# Designing a nanobody against an Mcm6 winged-helix protein

A methionine sits on a surface loop of the target, a greasy side chain with a glutamate on one side and an aspartate on the other. It belongs to an Mcm6 C-terminal winged-helix domain-containing protein from Strongyloidea nematodes. The site also takes in short strands, a proline-bearing loop and a glutamate-rich stretch of helix and loop.

The target sequence, which may be one domain of the protein: MIDPSKLKITFEKYKRLADMLVLHMRSDEEGVDEEEYEGVRQDSLIDWYLEMIEGDLESEEDLNIQRTICQRVIRRLVTEDHVLIEMDSDEKNPLLCVHPNYVVTDQ

The starting binder, a 117-residue nanobody: EVQLVESGGGLVQTGGSLRLSCTASGSISIFLYMGWYRQVPGTQYELVAGITRGGNTKYEDSVKGRFTISRDNAKNTLYLQMNSLKPEDTGMYYCAGIRPREPGISWGQGTQVTVSS

Co-folded model of the target and the binder:
Amino acid sequence: MIDPSKLKITFEKYKRLADMLVLHMRSDEEGVDEEEYEGVRQDSLIDWYLEMIEGDLESEEDLNIQRTICQRVIRRLVTEDHVLIEMDSDEKNPLLCVHPNYVVTDQ
Amino acid sequence: EVQLVESGGGLVQTGGSLRLSCTASGSISIFLYMGWYRQVPGTQYELVAGITRGGNTKYEDSVKGRFTISRDNAKNTLYLQMNSLKPEDTGMYYCAGIRPREPGISWGQGTQVTVSS
């Protein structure tokens, strides 16, 4: 359905999206008592991101492209960069947390 | 600081079973996520099994159906039941825990598991 060439992003855009996601997850963590925090479901994280960029979306196709990019960024953060930890085996909607040693750096 | 101590490793024949224990010096309820990691000779560390505070579990593909992770909050102990052991399961097994808002991962010293043919 989506043209694969529309899913390519620069490393700089990847880093910005990754930083947005991680900062949001850190804020979500700080919003509850330590022993009550359970992590963030992937779909909830993606929905938050899409809401943040809603004003920039021009069509349903744009929405689908950005959702897919966000999914790919999350997968890379888990599997390649090890910034996020996947805490369960729900392949469609895993439970995520930020690696405790990860620090977001400004660029 | 909560300390983690593993036990239950040893030498076992192919097809055998072991139960690893990880006893904490304090409440394990502080850990968002706990797990067992192993280092197999010639490989990197890998997550074998993990469990969240809420009871969600994750298993590495090669151990699914053979290993079961569980936790007993009353005993402050994390377990790994290892059945149908294979020589490929040989390695040093480490217990680990992650707290929200706390930098670092809490690690145990490790326990050796050796599976002979």
């Amino acid at each position: 359905m989506i043209d694969p060439s529309k899913l390519k992003i620069t490393f700089e855009k990847y880093k910005r999206l990754a930083d947005m996601l991680v900062l949001h997850m850190r804020s979500d963590e700080e919003g509850v008592d330590e022993e009550e925090y359970e992590g963030v479901r992937q779909d909830s994280l993606i929905d938050w991101y899409l809401e943040m960029i809603e004003g920039d979306l021009e069509s349903e196709e744009d929405l689908n492209i950005q959702r897919t990019i966000c999914q790919r960024v999350i997968r890379r953060l888990v599997t390649e960069d090890h910034v996020l930890i996947e805490m369960d085996s729900d392949e469609k909607n895993p439970l995520l947390c930020v690696h405790p040693n990860y620090v977001v750096t400004d660029q | 600081e909560v300390q983690l101590v593993e036990s239950g490793g040893g030498l076992v024949q192919t097809g055998g079973s072991l139960r690893l224990s990880c006893t904490a010096s304090g409440s394990i309820s502080i850990f968002l996520y706990m797990g067992w990691y192993r280092q197999v000779p010639g490989t990197q560390y890998e997550l074998v099994a993990g469990i969240t505070r809420g009871g969600n579990t994750k298993y590495e593909d090669s151990v699914k159906g053979r290993f079961t992770i569980s936790r007993d909050n009353a005993k402050n102990t994390l377990y790994l039941q290892m059945n149908s052991l294979k020589p490929e399961d040989t390695g040093m097994y480490y217990c680990a825990g992650i707290r929200p808002r706390e930098p670092g991962i809490s690690w145990g010293q490790g326990t050796q598991v050796t599976v002979s043919s």

All structures here are computer models, and every effect on binding is predicted from them rather than measured. Residues are numbered sequentially along each chain, without an antibody numbering scheme. Each mutant is built on and compared with the best design so far, called the parent.

Mutant 1. Tyr33Trp enlarges a ring in the binder's CDR1 loop that rests on that methionine, target Met87. One would expect this mutant to bind far more weakly than the parent. No reliable model of the complex emerges, perhaps because the indole needs more room than is available.

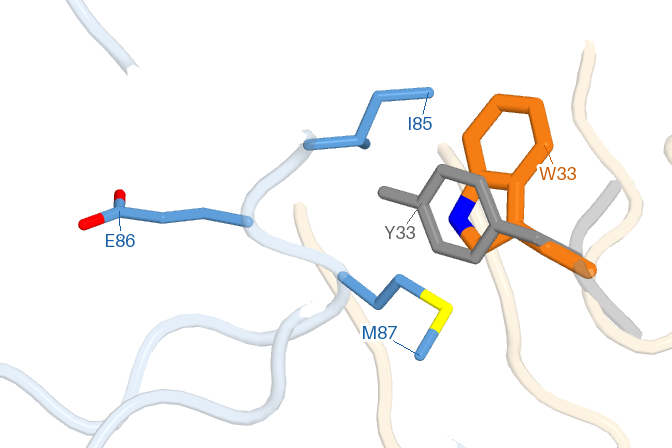
Tyr33Trp, with the old side chain in gray, the new one in orange and target Ile85, Glu86 and Met87 in blue. These views use one predicted model apiece and draw its polar contacts as dashes; a bond that most other predictions lack is treated as absent in the text.

Mutant 2. Ile105Leu reshapes a CDR3 side chain that grazes target His99 and Pro100. The mutant is predicted to be about as good a binder as the parent, and the swap is not kept. Leucine lies against target Pro100, suggesting that either aliphatic shape suits this spot.

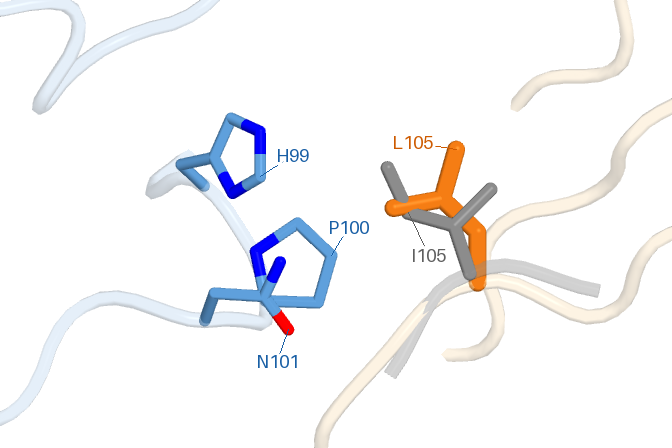
Ile105Leu beside target His99, Pro100 and Asn101.

Mutant 3. Leu32Trp replaces a CDR1 leucine nestled among target Tyr37, Glu38, Met87 and Cys97. The swap likely disfavors complex formation, and strongly. The binder cannot be placed with confidence; a niche bordered so closely probably has no space for tryptophan.

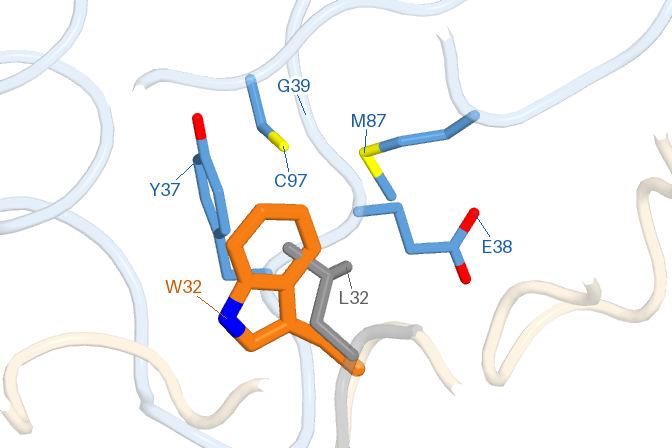
Leu32Trp among target Tyr37, Glu38, Met87 and Cys97.

Mutant 4. Arg99Glu/Gly104Ser alters CDR3, where the arginine forms a salt bridge with target Glu34 and the glycine backbone hydrogen-bonds to target Asn101. In summary, the prediction is a large setback, with no dependable binding geometry. Repulsion between the new glutamate and Glu34 is a plausible cause, though neither swap is tested alone.

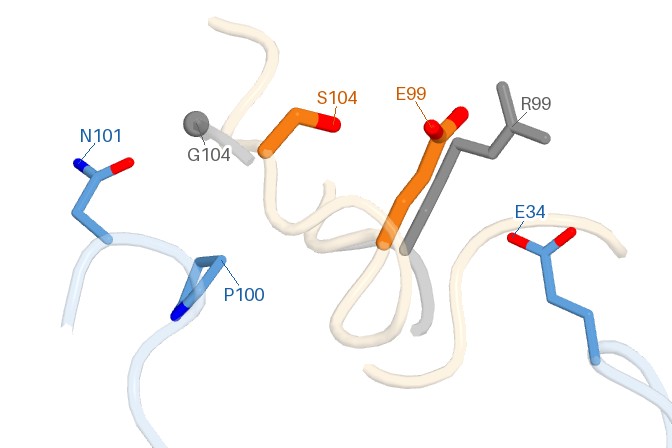
Arg99Glu/Gly104Ser overlaid on the parent's pose, with target Glu34, Pro100 and Asn101.

Mutant 5. Lys58Tyr removes a CDR2 lysine that pairs with target Glu86 and lies along Met87 and Asp88. It yields a binder expected to grip far less firmly than the parent. Its placement is uncertain, but a neutral, rigid ring presumably cannot replace a flexible positive charge between acidic residues.

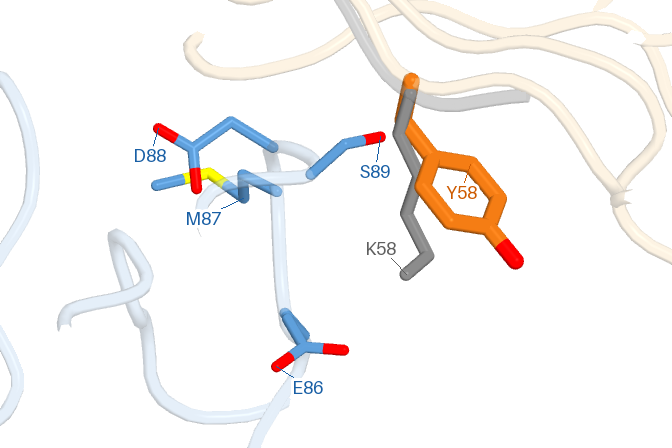
Lys58Tyr overlaid on the parent's pose, with target Glu86, Met87, Asp88 and Ser89.

Mutant 6. Tyr33Val/Ile98Glu changes both the ring on target Met87 and a CDR3 isoleucine touching target Pro100. Applied to this binder, the pair is predicted to be highly detrimental, and no convincing complex forms. Valine may cover too little of the methionine, glutamate may sit poorly on a nonpolar surface, or both.

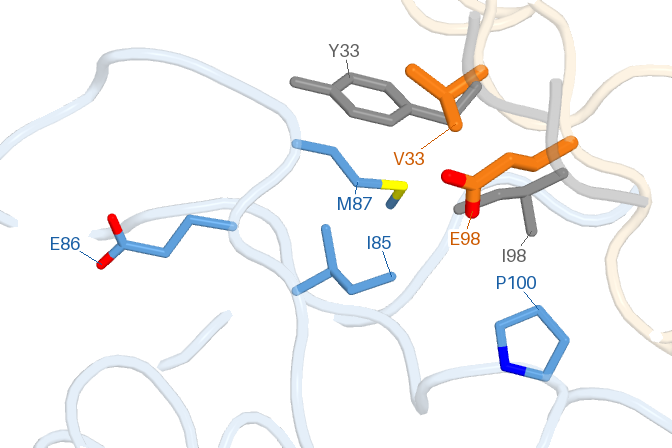
Tyr33Val/Ile98Glu with target Ile85, Glu86, Met87 and Pro100.

Mutant 7. Asn56Ser/Gly104Pro swaps a CDR2 asparagine resting against target Asp88 and the glycine bonded to target Asn101. One would expect binding about as tight as the parent's, and the parent stays. Serine still touches Asp88, while proline, which has no backbone NH, only brushes Asn101. Binder Ile105 settles onto target Pro100, and binder Arg101 loses its hydrogen bonds to target Glu29. The lost bonds appear dispensable or compensated.

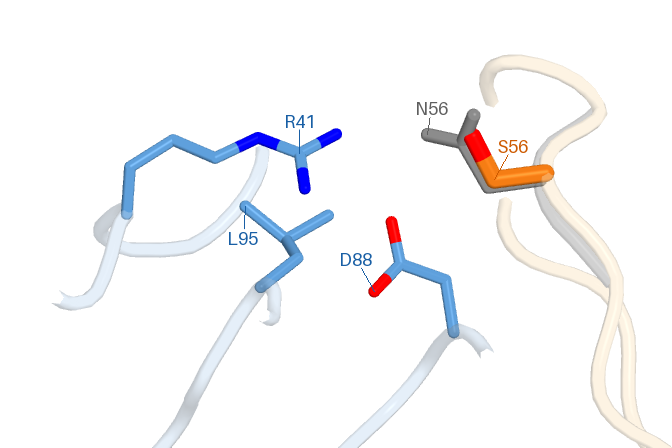
Asn56Ser near target Arg41, Asp88 and Leu95.

Mutant 8. Arg99Phe puts an aromatic ring in place of the arginine paired with target Glu34. This is computed to be a far worse binder than the parent, with no trustworthy pose. Since phenylalanine is uncharged, losing the arginine seems damaging even without added repulsion.

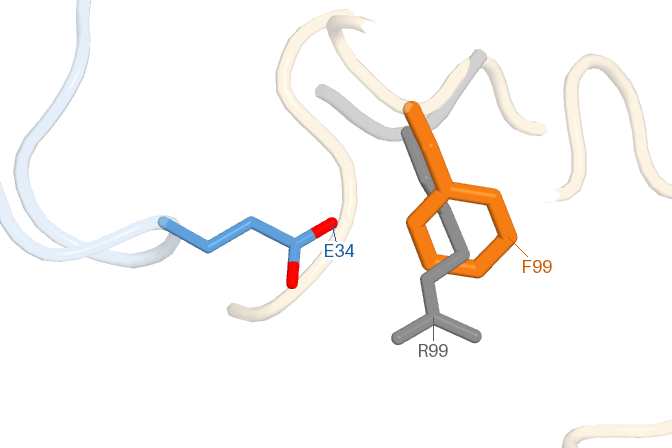
Arg99Phe beside target Glu34.

Mutant 9. Arg101Ser shortens a CDR3 arginine that lies against target Glu29 and Glu34, hydrogen-bonds to the backbone of Glu29 and Val32, and also bonds to Glu29 through its own backbone. The swap likely works heavily against complex formation. The modelled binder finds no settled position, probably because serine cannot reach across this acidic patch.

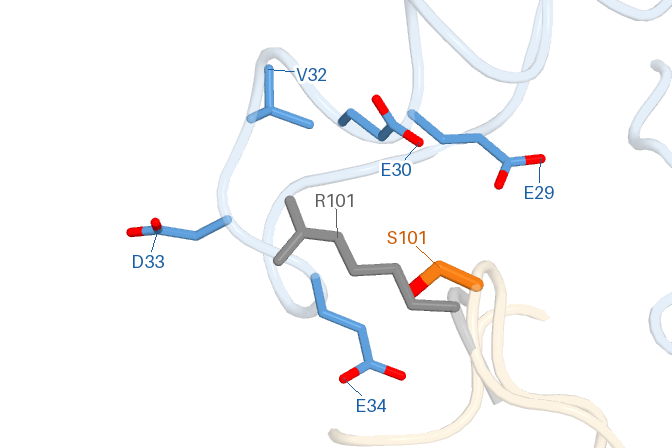
Arg101Ser with target Glu29, Glu30, Val32 and Glu34.

Mutant 10. Thr52Asn changes a CDR2 threonine in contact with target Met87. The predicted verdict is an improvement, and this mutant becomes the parent. Asparagine hydrogen-bonds to the Met87 backbone, which may anchor the loop more precisely. Binder Lys58 and Ile105 gain contact with target Glu86 and Pro100 respectively, while binder Arg101 eases off Glu34.

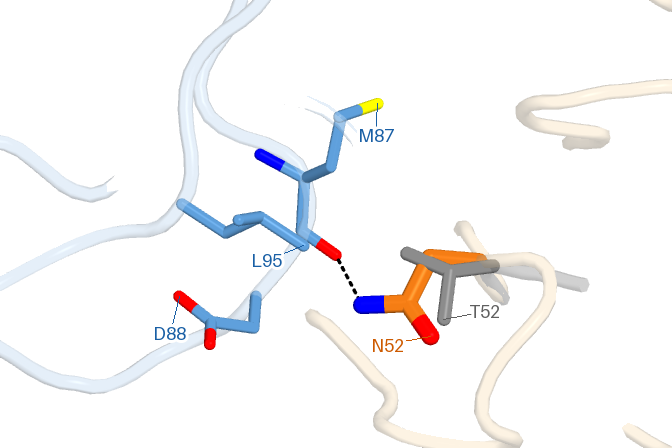
Thr52Asn with target Met87, Asp88 and Leu95.

Mutant 11. Asn52Phe/Lys58Asn replaces the asparagine bonded to target Met87 and the lysine that pairs with target Glu86 and touches Asp88. The resulting binder is predicted to grip much less firmly, and it cannot be reliably positioned. Phenylalanine cannot supply the hydrogen bond, nor asparagine the salt bridge, so either could be responsible.

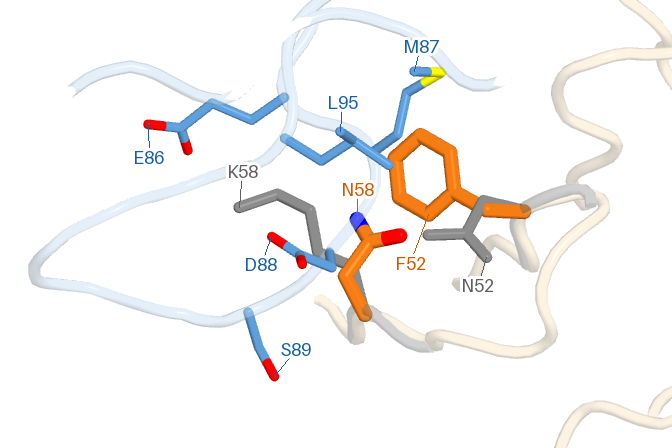
Asn52Phe/Lys58Asn overlaid on the parent's pose, with target Glu86, Met87, Asp88 and Leu95.

Mutant 12. Lys58Arg/Glu102Arg exchanges that same lysine and a CDR3 glutamate that only skims target Pro100. Together the swaps are predicted to benefit binding, and both carry forward. Arg58 keeps the Glu86 salt bridge and adds a hydrogen bond to the backbone of target Asp88, while Arg102 forms a salt bridge with target Glu34. Both plausibly suit this acidic surface, and the credit cannot be divided.

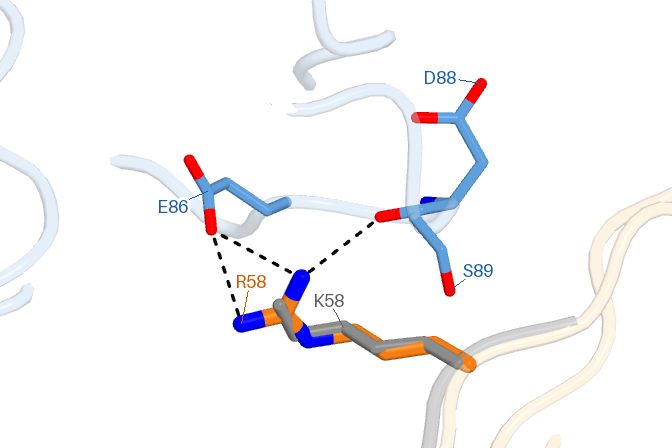
Lys58Arg with target Glu86, Asp88 and Ser89.

Mutant 13. Thr57His/Arg102Phe alters a CDR2 threonine whose backbone bonds to target Ser89, along with the arginine now paired with target Glu34. One would expect weaker binding than the parent's. Histidine preserves the backbone bond, but phenylalanine gives up the salt bridge for a glancing contact with target Pro100. That loss is the likelier cause, though it is not isolated.

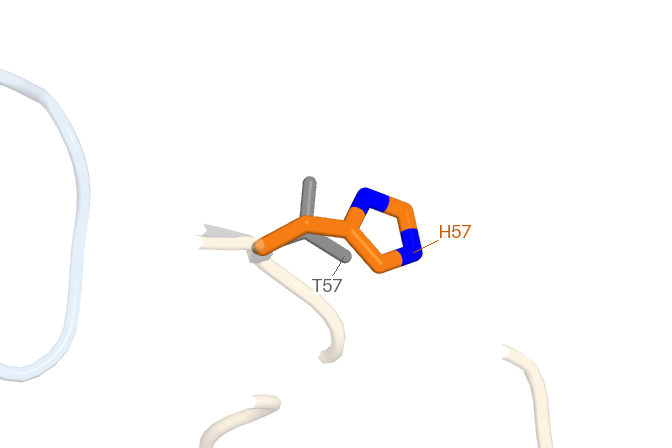
Thr57His, with no target residue close enough to draw.

Mutant 14. Leu32Lys/Pro100Ile replaces the leucine among target Tyr37, Glu38, Met87 and Cys97, and the binder's own CDR3 proline, which sits against target Glu29, Glu34 and Tyr37. The mutant is modelled as a much poorer binder, without a credible docked arrangement. Burying a charge or loosening the loop could each explain this.

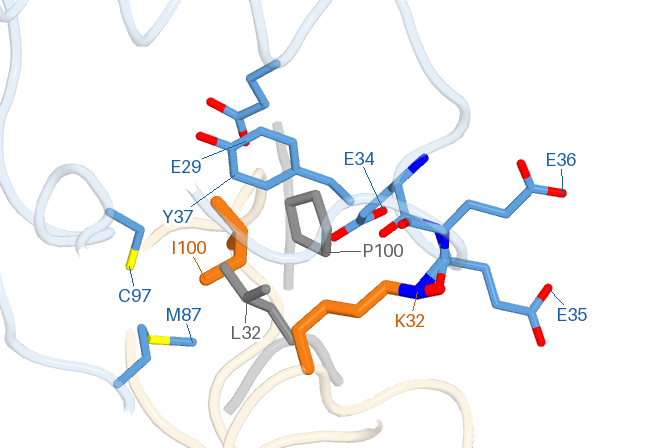
Leu32Lys/Pro100Ile with target Glu29, Glu34, Tyr37, Met87 and Cys97.

Mutant 15. Tyr33Phe removes the hydroxyl from a ring that now touches target Ile85 as well as Met87. It likely leaves complex formation about unchanged, and tyrosine stays. Phenylalanine retains only the Met87 contact, while binder Arg58 shifts its hydrogen bond from the backbone of target Asp88 to that of Glu86 and meets Met87 and Ser89. Ring size appears to matter more than the hydroxyl.

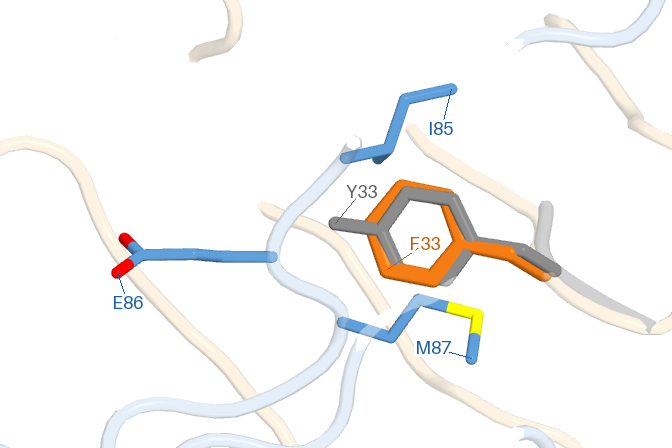
Tyr33Phe with target Ile85, Glu86 and Met87.

Mutant 16. Thr57Ser trims a methyl group from the residue bonded to target Ser89. The prediction amounts to a neutral change, which is not adopted. The bond survives, presumably because it uses the binder's backbone, and binder Arg58 gains contact with Ser89.

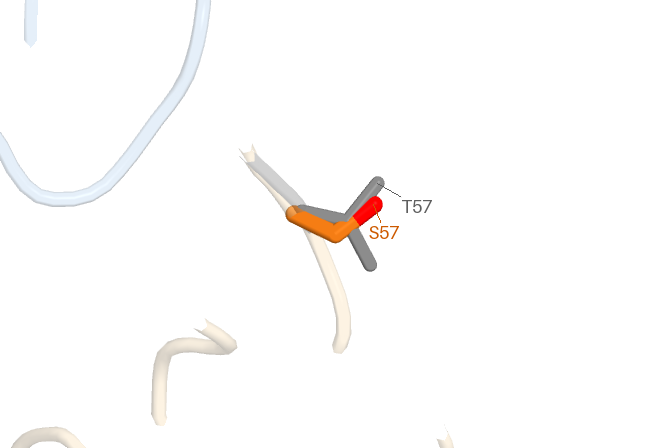
Thr57Ser, with no target residue within drawing range.

Mutant 17. Pro100Arg changes only the binder proline lying against target Glu29, Glu34 and Tyr37. It yields a binder whose computed grip is far weaker than the parent's. Arginine keeps those contacts and bonds to the backbone of Glu29 and Val32, and binder Ile30 reaches target Glu34 and Glu35. However, binder Arg101 loses contacts with target Glu29 and Glu30. The newcomer may be displacing its neighbor while sacrificing proline's rigidity.

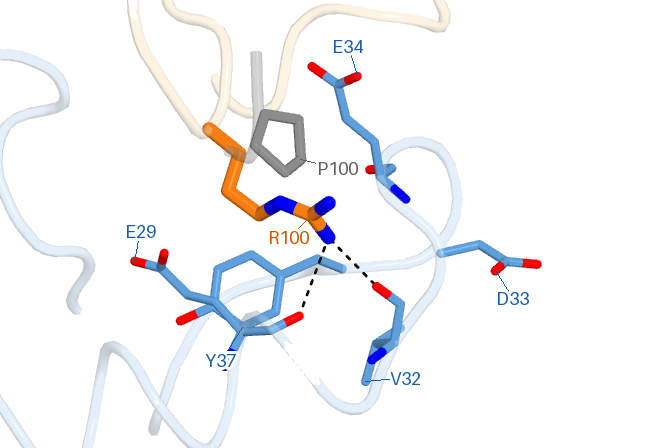
Binder swap Pro100Arg with target Glu29, Val32, Glu34 and Tyr37.

Mutant 18. Ile105Asn puts a polar amide where isoleucine now rests on target Pro100. The swap is predicted to harm binding severely. Asparagine leaves the proline and only grazes target His99 and Asn101, and binder Arg101 loses its backbone bond to target Glu29. Given that leucine is tolerated, lost hydrophobic contact is the likely reason.

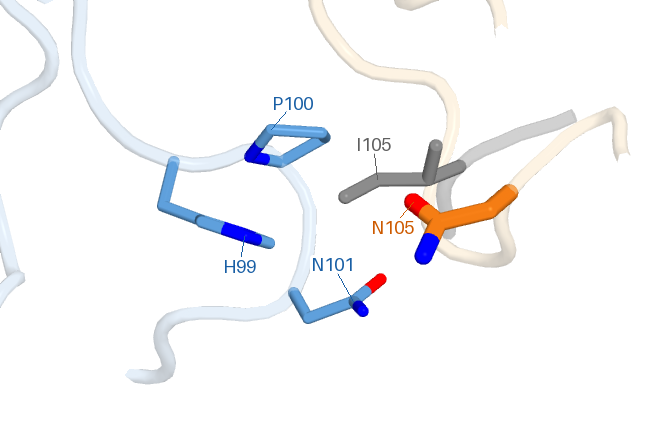
Ile105Asn beside target His99, Pro100 and Asn101.

Mutant 19. Ile98Phe enlarges the other CDR3 isoleucine touching target Pro100. One would expect this mutant to bind more tightly than the parent, and the swap is kept. The ring holds on to the proline and extends to target Ile85 and Cys97, probably covering the nonpolar patch more fully. Binder Arg53 gains contact with target Glu38 and loses a hydrogen bond to the Glu35 backbone.

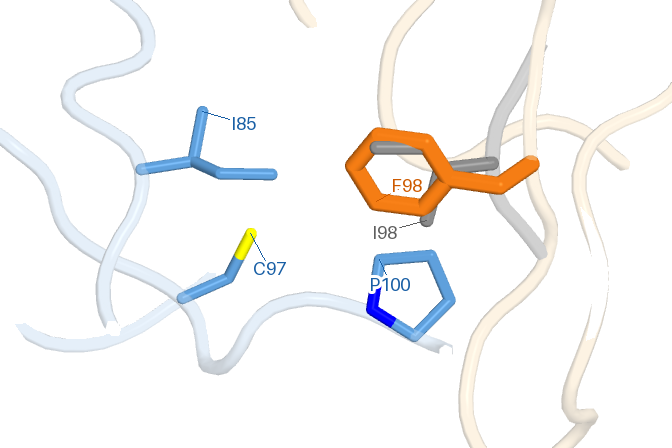
Ile98Phe with target Ile85, Cys97 and Pro100.

The best design overall carries Thr52Asn/Lys58Arg/Ile98Phe/Glu102Arg. It is predicted to bind far better than the starting nanobody, and its interface is modelled with confidence.

Its sequence: EVQLVESGGGLVQTGGSLRLSCTASGSISIFLYMGWYRQVPGTQYELVAGINRGGNTRYEDSVKGRFTISRDNAKNTLYLQMNSLKPEDTGMYYCAGFRPRRPGISWGQGTQVTVSS

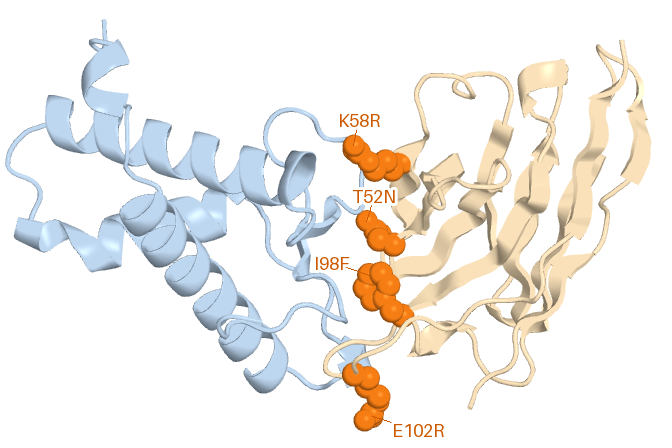
The final complex, with the target in pale blue, the binder in pale orange and the side chains that differ from the start as orange spheres.

The predictions favor a binder that fits the target's nonpolar surface closely. Around target Met87, that means leucine at binder position 32 and tyrosine or phenylalanine at 33. Phenylalanine at 98 spans target Ile85, Cys97 and Pro100, and an aliphatic residue at 105 covers the same proline.

On the acidic flanks, they favor well-placed positive charges and hydrogen bonds. Binder Arg58 faces target Glu86, with Asn52 bonding to the target backbone nearby. Binder Arg99, Arg101 and Arg102 gather around target Glu29 and Glu34, with proline retained at position 100. The gains at 58 and 102 are seen only together, and binder Arg53, though in contact, is never varied. Positions 56, 57 and 104 look more forgiving.

The models argue against tryptophan at 32 or 33, a polar residue at 105, and giving up the positive side chains at 58, 99 or 101. They also caution against adding charge indiscriminately: even on so acidic a target, arginine is predicted to be a poor trade for the binder's proline at 100.